The binder covers a surface of a bacterial DUF192 domain-containing protein that spans an aromatic helix, neighbouring strands, and loops bearing hydrophobic residues and lysines. It is a 90-residue minibinder that presents both strands and helices to this surface.

Target sequence: MKTLRLINVRTQTEIVARCALADKFWTRGKGLLGRASLPADEGILLVPGVSIHMFGMKFPIDAVFLTKDDVVTDFVENLAPGKMHQSKASAGKPHSTLELAAGTIQRVGICIGDKIEREEVAT

Starting binder sequence: DIYSFMIGLKKDENGKLVWYVFKYDKKTDKIKVKVYDEKGNKREVTLEEAIKEIAKGKPEIIKNVKEYIKNDVELFKNDPEYRQYYKDIN

A model of the two together, with the target as the first chain:
């Protein structure tokens, strides 16, 4: 499974240092399950993914929805356990879902229409 | 056209991970559900049983689970681009 570093082009800031790319059926289904927490420097990018559920989760997260060109089209902050959210299409059709530690969107300043750049992390 | 999606969850504080795999058949408009554990053992459940198990019987969560499943199926049914993408990766 690839690991990505994600950068907001507008602000030239790192969103997350180590983002797992989950683009297979079972890796998408595993997601963050089994974790007690999500560190601020970690995340997961689900491809495809246009909605998020928090069924069986024990902690809240932030979610960012991206078009297939990695443009932010919707987001939800501090999504609580047991909730779900279906992406809007405010800046284009959603294609992927970026799951982040709660509070990340506010901390790094993510806005609708922002372009996200992917960098593969060398191991 | 068969559309598969899943809901994974941890059953309790010391519980194992489980995955509810939903298979939607566009021709019959029906959903079949299999539940997988971490070892790959599987059982079949009805859609109603799956929803109740995922929500642990809690009415507000039952509503959210139903909405999530409905929205995911409707995306496949109503979006030709999404259907094509789904076919290309599977």
């Amino acid at each position: 499974m690839k690991t990505l570093r994600l950068i907001n082009v507008r602000t030239q800031t790192e969103i997350v240092a180590r983002c797992a790319l989950a683009d297979k059926f079972w890796t998408r289904g595993k997601g963050l399950l089994g974790r007690a927490s999500l560190p601020a420097d970690e995340g997961i990018l689900l491809v495809p993914g246009v909605s998020i559920h928090m069924f069986g989760m024990k902690f809240p997260i932030d979610a960012v929805f991206l078009t297939k060109d990695d443009v932010v089209t919707d987001f939800v902050e501090n999504l609580a356990p047991g909730k779900m959210h279906q992406s809007k299409a405010s800046a284009g059709k959603p294609h992927s879902t970026l799951e982040l530690a709660a509070g990340t969107i506010q901390r790094v300043g993510i806005c609708i229409g922002d372009k996200i750049e992917r960098e593969e992390v060398a191991t | 056209d068969i559309y598969s999606f899943m809901i994974g969850l941890k059953k309790d504080e010391n519980g194992k991970l489980v995955w509810y795999v939903f298979k939607y058949d566009k021709k019959t408009d029906k959903i079949k559900v299999k539940v997988y554990d971490e070892k790959g053992n599987k059982r079949e459940v009805t859609l109603e049983e799956a929803i109740k198990e995922i929500a642990k019987g809690k009415p507000e969560i039952i509503k959210n689970v139903k909405e999530y499943i409905k929205n995911d199926v409707e995306l496949f049914k109503n979006d030709p681009e999404y259907r094509q993408y789904y076919k290309d990766i599977n």

All structures and binding effects described here are computed predictions, not laboratory measurements. Each mutant is built on and compared with the baseline, the best design so far. Mutations always refer to the binder.

## Mutant 1

L17R/W19Y alters the binder's second strand, where L17 touches target L33, and W19 lies against target W26 and G29, hydrogen-bonding to the G29 backbone. Is the predicted effect on interface affinity enhancing, neutral or detrimental?

Result: Neutral, so the baseline stays. R17 hydrogen-bonds to the backbone of target L33 but brings its positive charge near target K30. Y19 contacts target W26, G29 and K30 without the old hydrogen bond. Gains and losses may cancel.

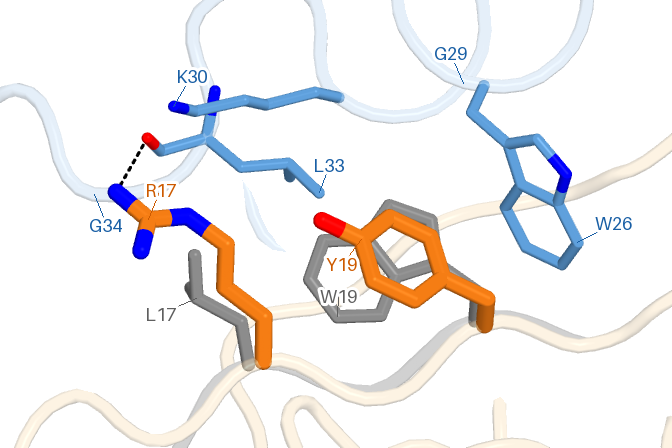
L17R and W19Y near target W26, G29, K30 and L33, with old side chains gray, new ones orange and target residues blue. The close-ups each come from a single predicted structure, whose polar contacts are dashed; the text counts only contacts that most of the models share.

## Mutant 2

In Y82M/K87P, Y82 of the third helix rests on target P48, while loop residue K87 has no steady partner. Can the pair be regarded as beneficial for predicted engagement of the target?

Result: Yes, and Y82M/K87P enters the baseline. M82 keeps the P48 contact and P87 stays off the target. Binder Y86 now reaches P48, I89 moves from P48 to target F25, and Y85 gains a backbone hydrogen bond with target R28. Flexible methionine or rigid proline may help this end settle, but their contributions cannot be separated.

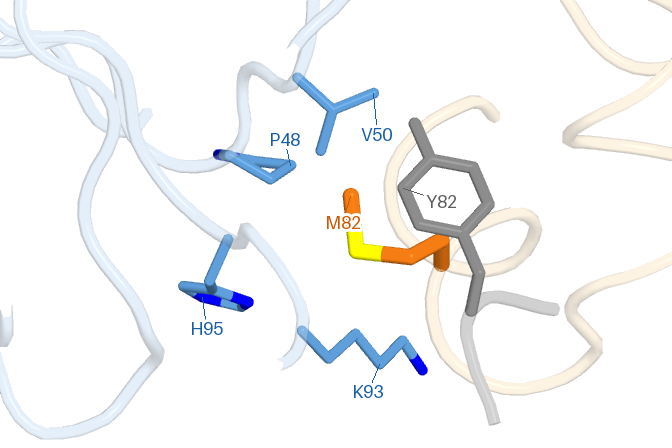
Y82M with target P48, V50, K93 and H95.

## Mutant 3

Y86R/I89F changes the binder's last loop, where Y86 touches target P48 and I89 touches target F25 and W26. What does it do to the modelled interaction?

Result: It loosens the interaction greatly and is discarded. R86 finds no lasting partner, and F89 retains only F25. Giving up nonpolar contact with P48 and W26 is a plausible cause, though either mutation could dominate.

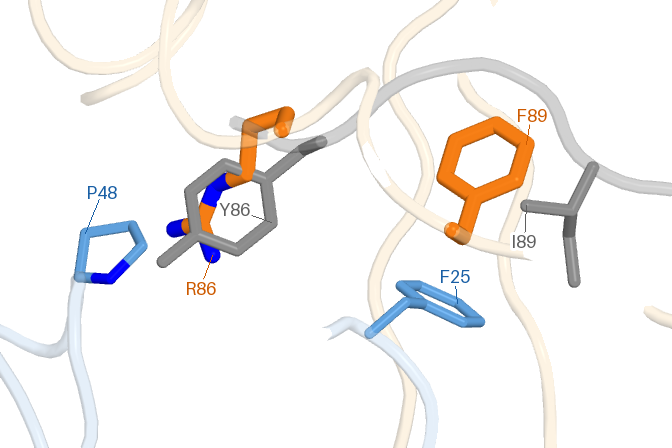
Y86R and I89F near target F25 and P48, with the old binder overlaid on the new pose.

## Mutant 4

W19Q/N71V replaces W19, which contacts target W26, G29 and K30 and hydrogen-bonds to G29, and second-helix N71, which hydrogen-bonds to target Q86. How should its predicted effect on affinity be classified?

Result: Detrimental, so the baseline stands. Q19 shifts toward target F25, bonding to its backbone, and keeps W26 but leaves G29 and K30. V71 still touches Q86, but its side chain cannot hydrogen-bond. The lost aromatic ring, the lost polar pairing or both may be responsible.

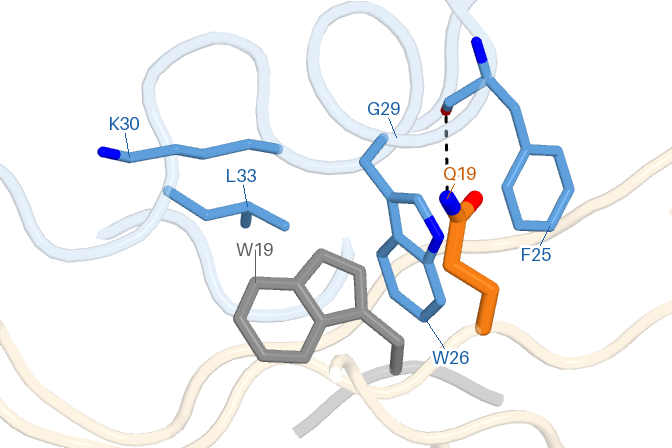
W19Q with target F25, W26, G29, K30 and L33.

## Mutant 5

L17R now appears alone, replacing the leucine that lies against target L33. Is it expected to benefit engagement?

Result: No, it is predicted to be detrimental and is dropped. R17 still touches L33, without the hydrogen bond seen in mutant 1. A positive side chain probably suits this spot poorly, with hydrophobic L33 and positive K30 of the target nearby.

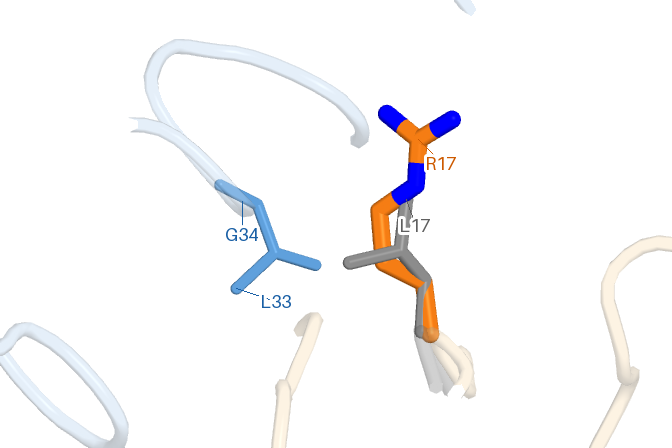
L17R beside target L33 and G34.

## Mutant 6

N64K changes a second-helix residue that touches target F55 and hydrogen-bonds to the backbone of target G82. What happens to the predicted interaction?

Result: It loosens greatly, and N64 stays. K64 keeps F55 but loses the hydrogen bond. Farther along the helix, binder Y68 loses target S51 and L75 loses target V50. A positive charge near target K83 may unsettle the helix.

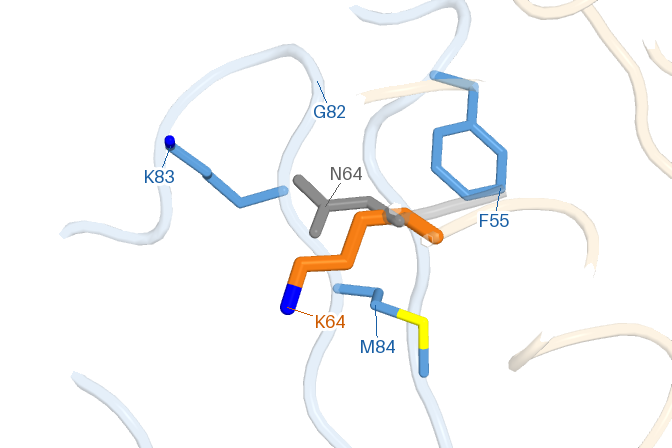
N64K with target F55, G82, K83 and M84.

## Mutant 7

K10A shortens a first-strand lysine that has no consistent contact with the target. Is the computed effect on affinity enhancing, neutral or detrimental?

Result: Neutral, and the baseline is unchanged. A10 only grazes target L33 and G34, while binder L9 picks up target F55. The lysine apparently contributes little to the interface.

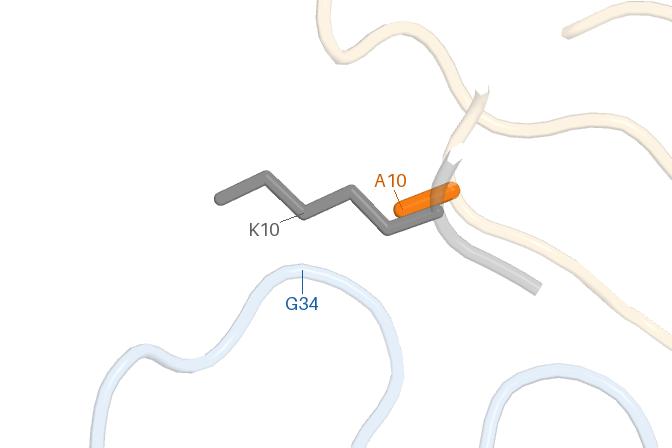
K10A near target G34.

## Mutant 8

W19Y/E60D changes W19, which lies against target W26, G29 and K30 with a hydrogen bond to G29, and second-helix E60, which just brushes target K83. Can this be regarded as beneficial for predicted engagement?

Result: Yes, and both mutations are carried forward. Y19 covers the same residues without the hydrogen bond, D60 has no steady partner, and binder V21 regains target F25. The smaller ring may fit the target helix better. That would agree with W19Y offsetting L17R in mutant 1, although W19Y is never tested alone.

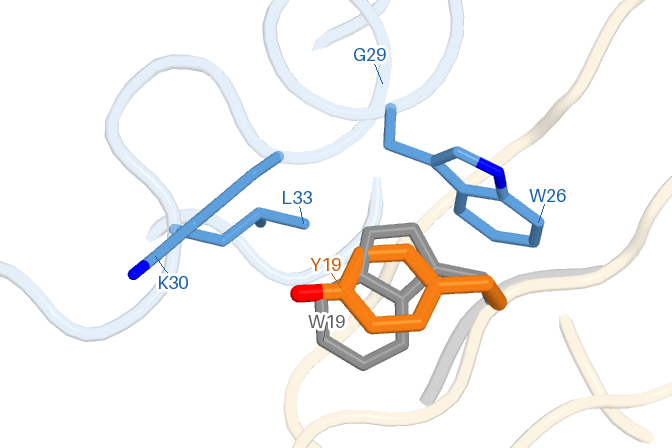
W19Y with target W26, G29, K30 and L33.

## Mutant 9

Y36N replaces a third-strand tyrosine that leans on target W26 with a small polar residue. What does it do to the modelled interaction?

Result: It tightens the interaction, and Y36N joins the baseline. N36 makes no regular target contact. Binder L17 also loses target L33, Y19 loses K30, and V21 loses W26. These losses do not explain the improvement, but they suggest that a ring at position 36 is dispensable.

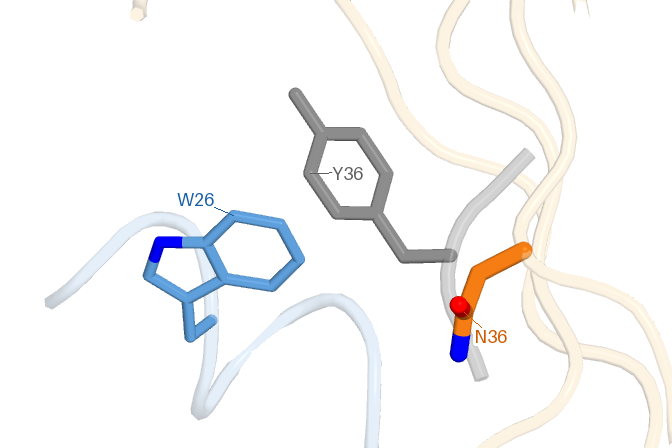
Y36N beside target W26.

## Mutant 10

I7N puts an amide in the first strand, where I7 sits against target H53 and F55. How should its predicted effect on affinity be classified?

Result: Strongly detrimental, so I7 stays. The mutant cannot be placed reliably on the target, leaving its contacts unknown. Asparagine probably cannot replace the nonpolar surface that isoleucine offers these rings, and burying an unpaired amide is costly.

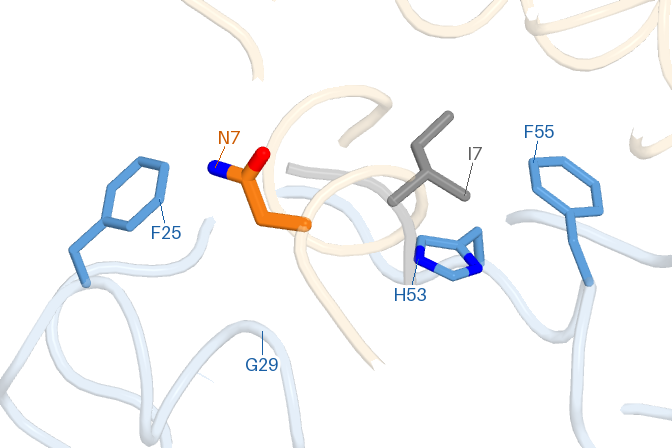
I7N near target F25, G29, H53 and F55, with the mutant overlaid on the baseline's pose.

## Mutant 11

L9K/E81L changes first-strand L9, which now touches target F55, and third-helix E81, which forms salt bridges with target K68 and K93. Is the pair expected to benefit engagement?

Result: No, it is predicted to be strongly detrimental and is rejected. No dependable binding arrangement emerges. Lysine would bring charge to a hydrophobic patch, and leucine cannot form salt bridges, so either mutation could account for the outcome.

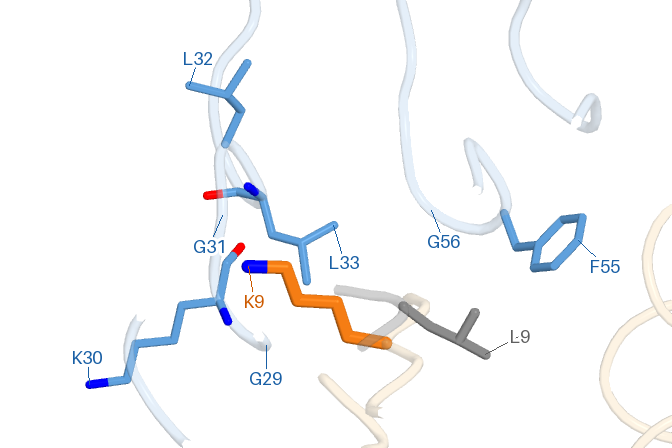
L9K near target K30, L32, L33 and F55, with the mutant overlaid on the baseline's pose.

## Mutant 12

L17F/I54V enlarges L17, now touching target K30, and trims first-helix I54, which contacts target F55. What happens to the predicted interaction?

Result: It loosens greatly, and the baseline stays. F17 meets target G34 instead of K30, while V54 still reaches F55. The ring may be awkward at this edge, or valine may fill the space beside F55 less well.

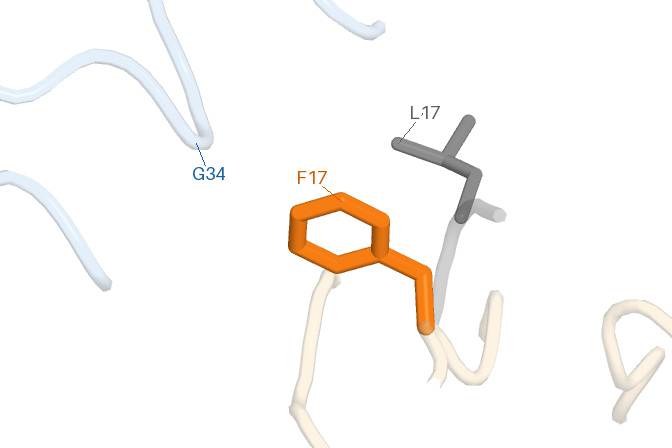
L17F near target G34, with the old binder overlaid on the new pose.

## Mutant 13

L9M/L17R replaces the leucines that touch target F55 and K30, respectively. Is the computed effect on affinity enhancing, neutral or detrimental?

Result: Strongly detrimental, and neither mutation is kept. M9 only skims target L33, F55 and G56. R17 touches L33 and sits close to positive K30. Repulsion fits the setback seen with L17R alone, and poorer contact with F55 may add to it.

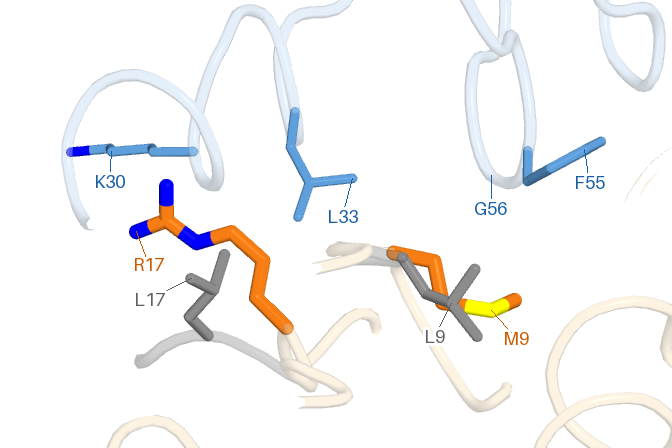
L9M and L17R with target K30, L33, F55 and G56.

## Mutant 14

E81D/M82N alters the third helix, where E81 pairs with target K68 and K93, and M82 rests on target P48. Can it be regarded as beneficial for predicted engagement?

Result: No, it is strongly detrimental and is discarded. D81 loses the salt bridges despite keeping the charge, perhaps because it is too short. N82 hardly meets P48, binder Y85 and Y86 lose that proline, and Y85 also leaves target H95. Both new residues favor helices less, which may contribute.

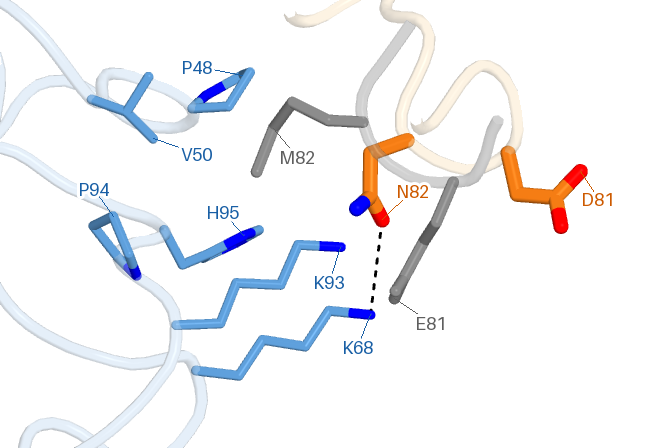
E81D and M82N with target P48, K68, K93 and H95.

## Mutant 15

N64Y replaces the asparagine that touches target F55 and M84 and hydrogen-bonds to the backbone of target G82. What does it do to the modelled interaction?

Result: Nothing notable; the interaction holds and the baseline keeps N64. Y64 loses the hydrogen bond but lies against target F55, K83 and M84, which may compensate. The bond is evidently replaceable, so the setback with N64K more likely involves lysine's charge or poorer fit.

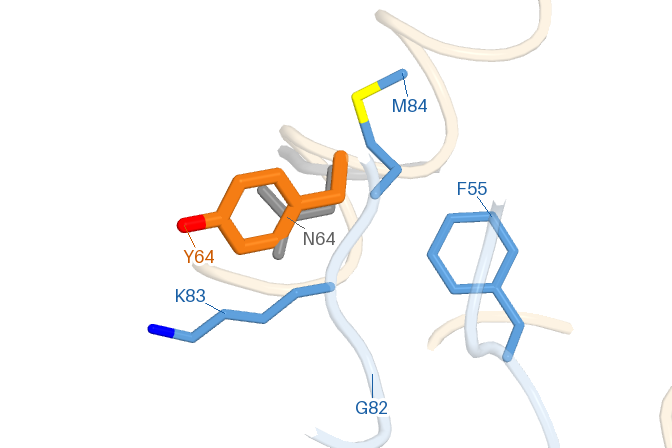
N64Y with target F55, G82, K83 and M84.

## Mutant 16

L17F/V65L changes L17, which touches target K30, and second-helix V65, which touches target F55. How should its predicted effect on affinity be classified?

Result: Strongly detrimental, so the baseline stands. F17 moves to target L33 and G34. L65 keeps F55, but binder I54 loses it, suggesting crowding, and binder K58 approaches the like-charged target K58. Both mutants containing L17F fare badly, but each also alters a neighbour of F55, so the cause remains open.

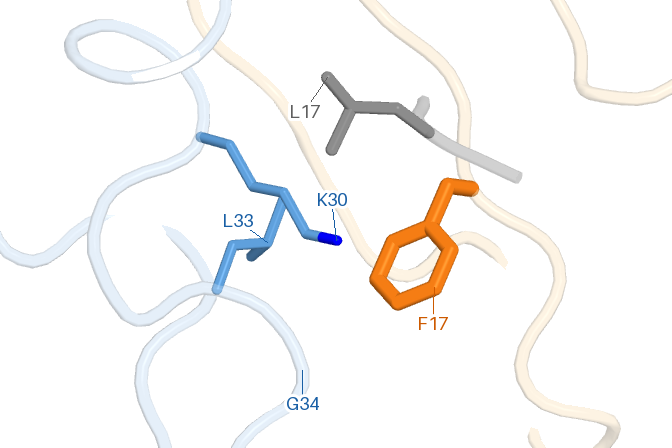
L17F with target K30, L33 and G34.

## What this target wants

The best design is mutant 9, carrying W19Y/Y36N/E60D/Y82M/K87P. It is predicted to bind far better than the starting binder, with a confidently modelled interface.

Final binder sequence: DIYSFMIGLKKDENGKLVYYVFKYDKKTDKIKVKVNDEKGNKREVTLEEAIKEIAKGKPDIIKNVKEYIKNDVELFKNDPEMRQYYPDIN

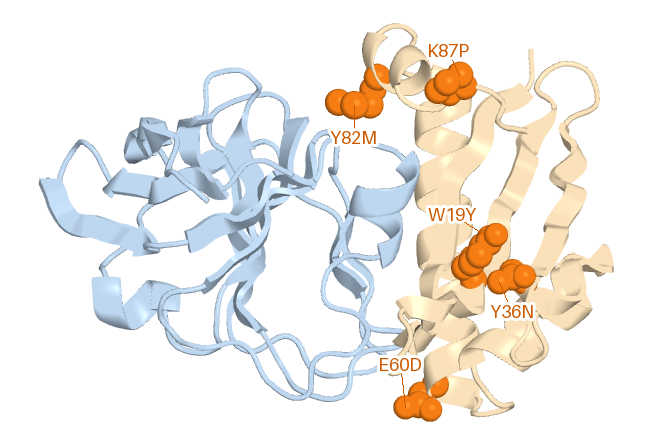
The final complex, with the target pale blue, the binder pale orange and side chains that differ from the start as orange spheres.

The predictions favor a close nonpolar fit around target F55, supplied by binder I7, L9, I54, I61, V65 and Y68. Position 7 gives the clearest evidence for a hydrophobic side chain, while the changes at 9, 54 and 65 fare poorly but only in pairs. Binder position 64 accepts a hydrogen-bonding asparagine or a broad tyrosine, and N71 offers a polar partner to target Q86.

Target F25 and W26 are covered by binder M6, Y19, V21 and I89. The favored designs keep an aromatic ring at 19 and leucine at 17, and do better with asparagine than tyrosine at 36. Target P48 is met by the nonpolar surfaces of binder M82, Y85 and Y86, while D79 and the longer E81 supply negative charge to the nearby target lysines.

The predictions argue against positive charge at binder positions 17 and 64 and a polar residue at 7. Less certainly, they also disfavor shortening or neutralizing E81, adding bulk at 17, and placing small polar or charged side chains against target P48.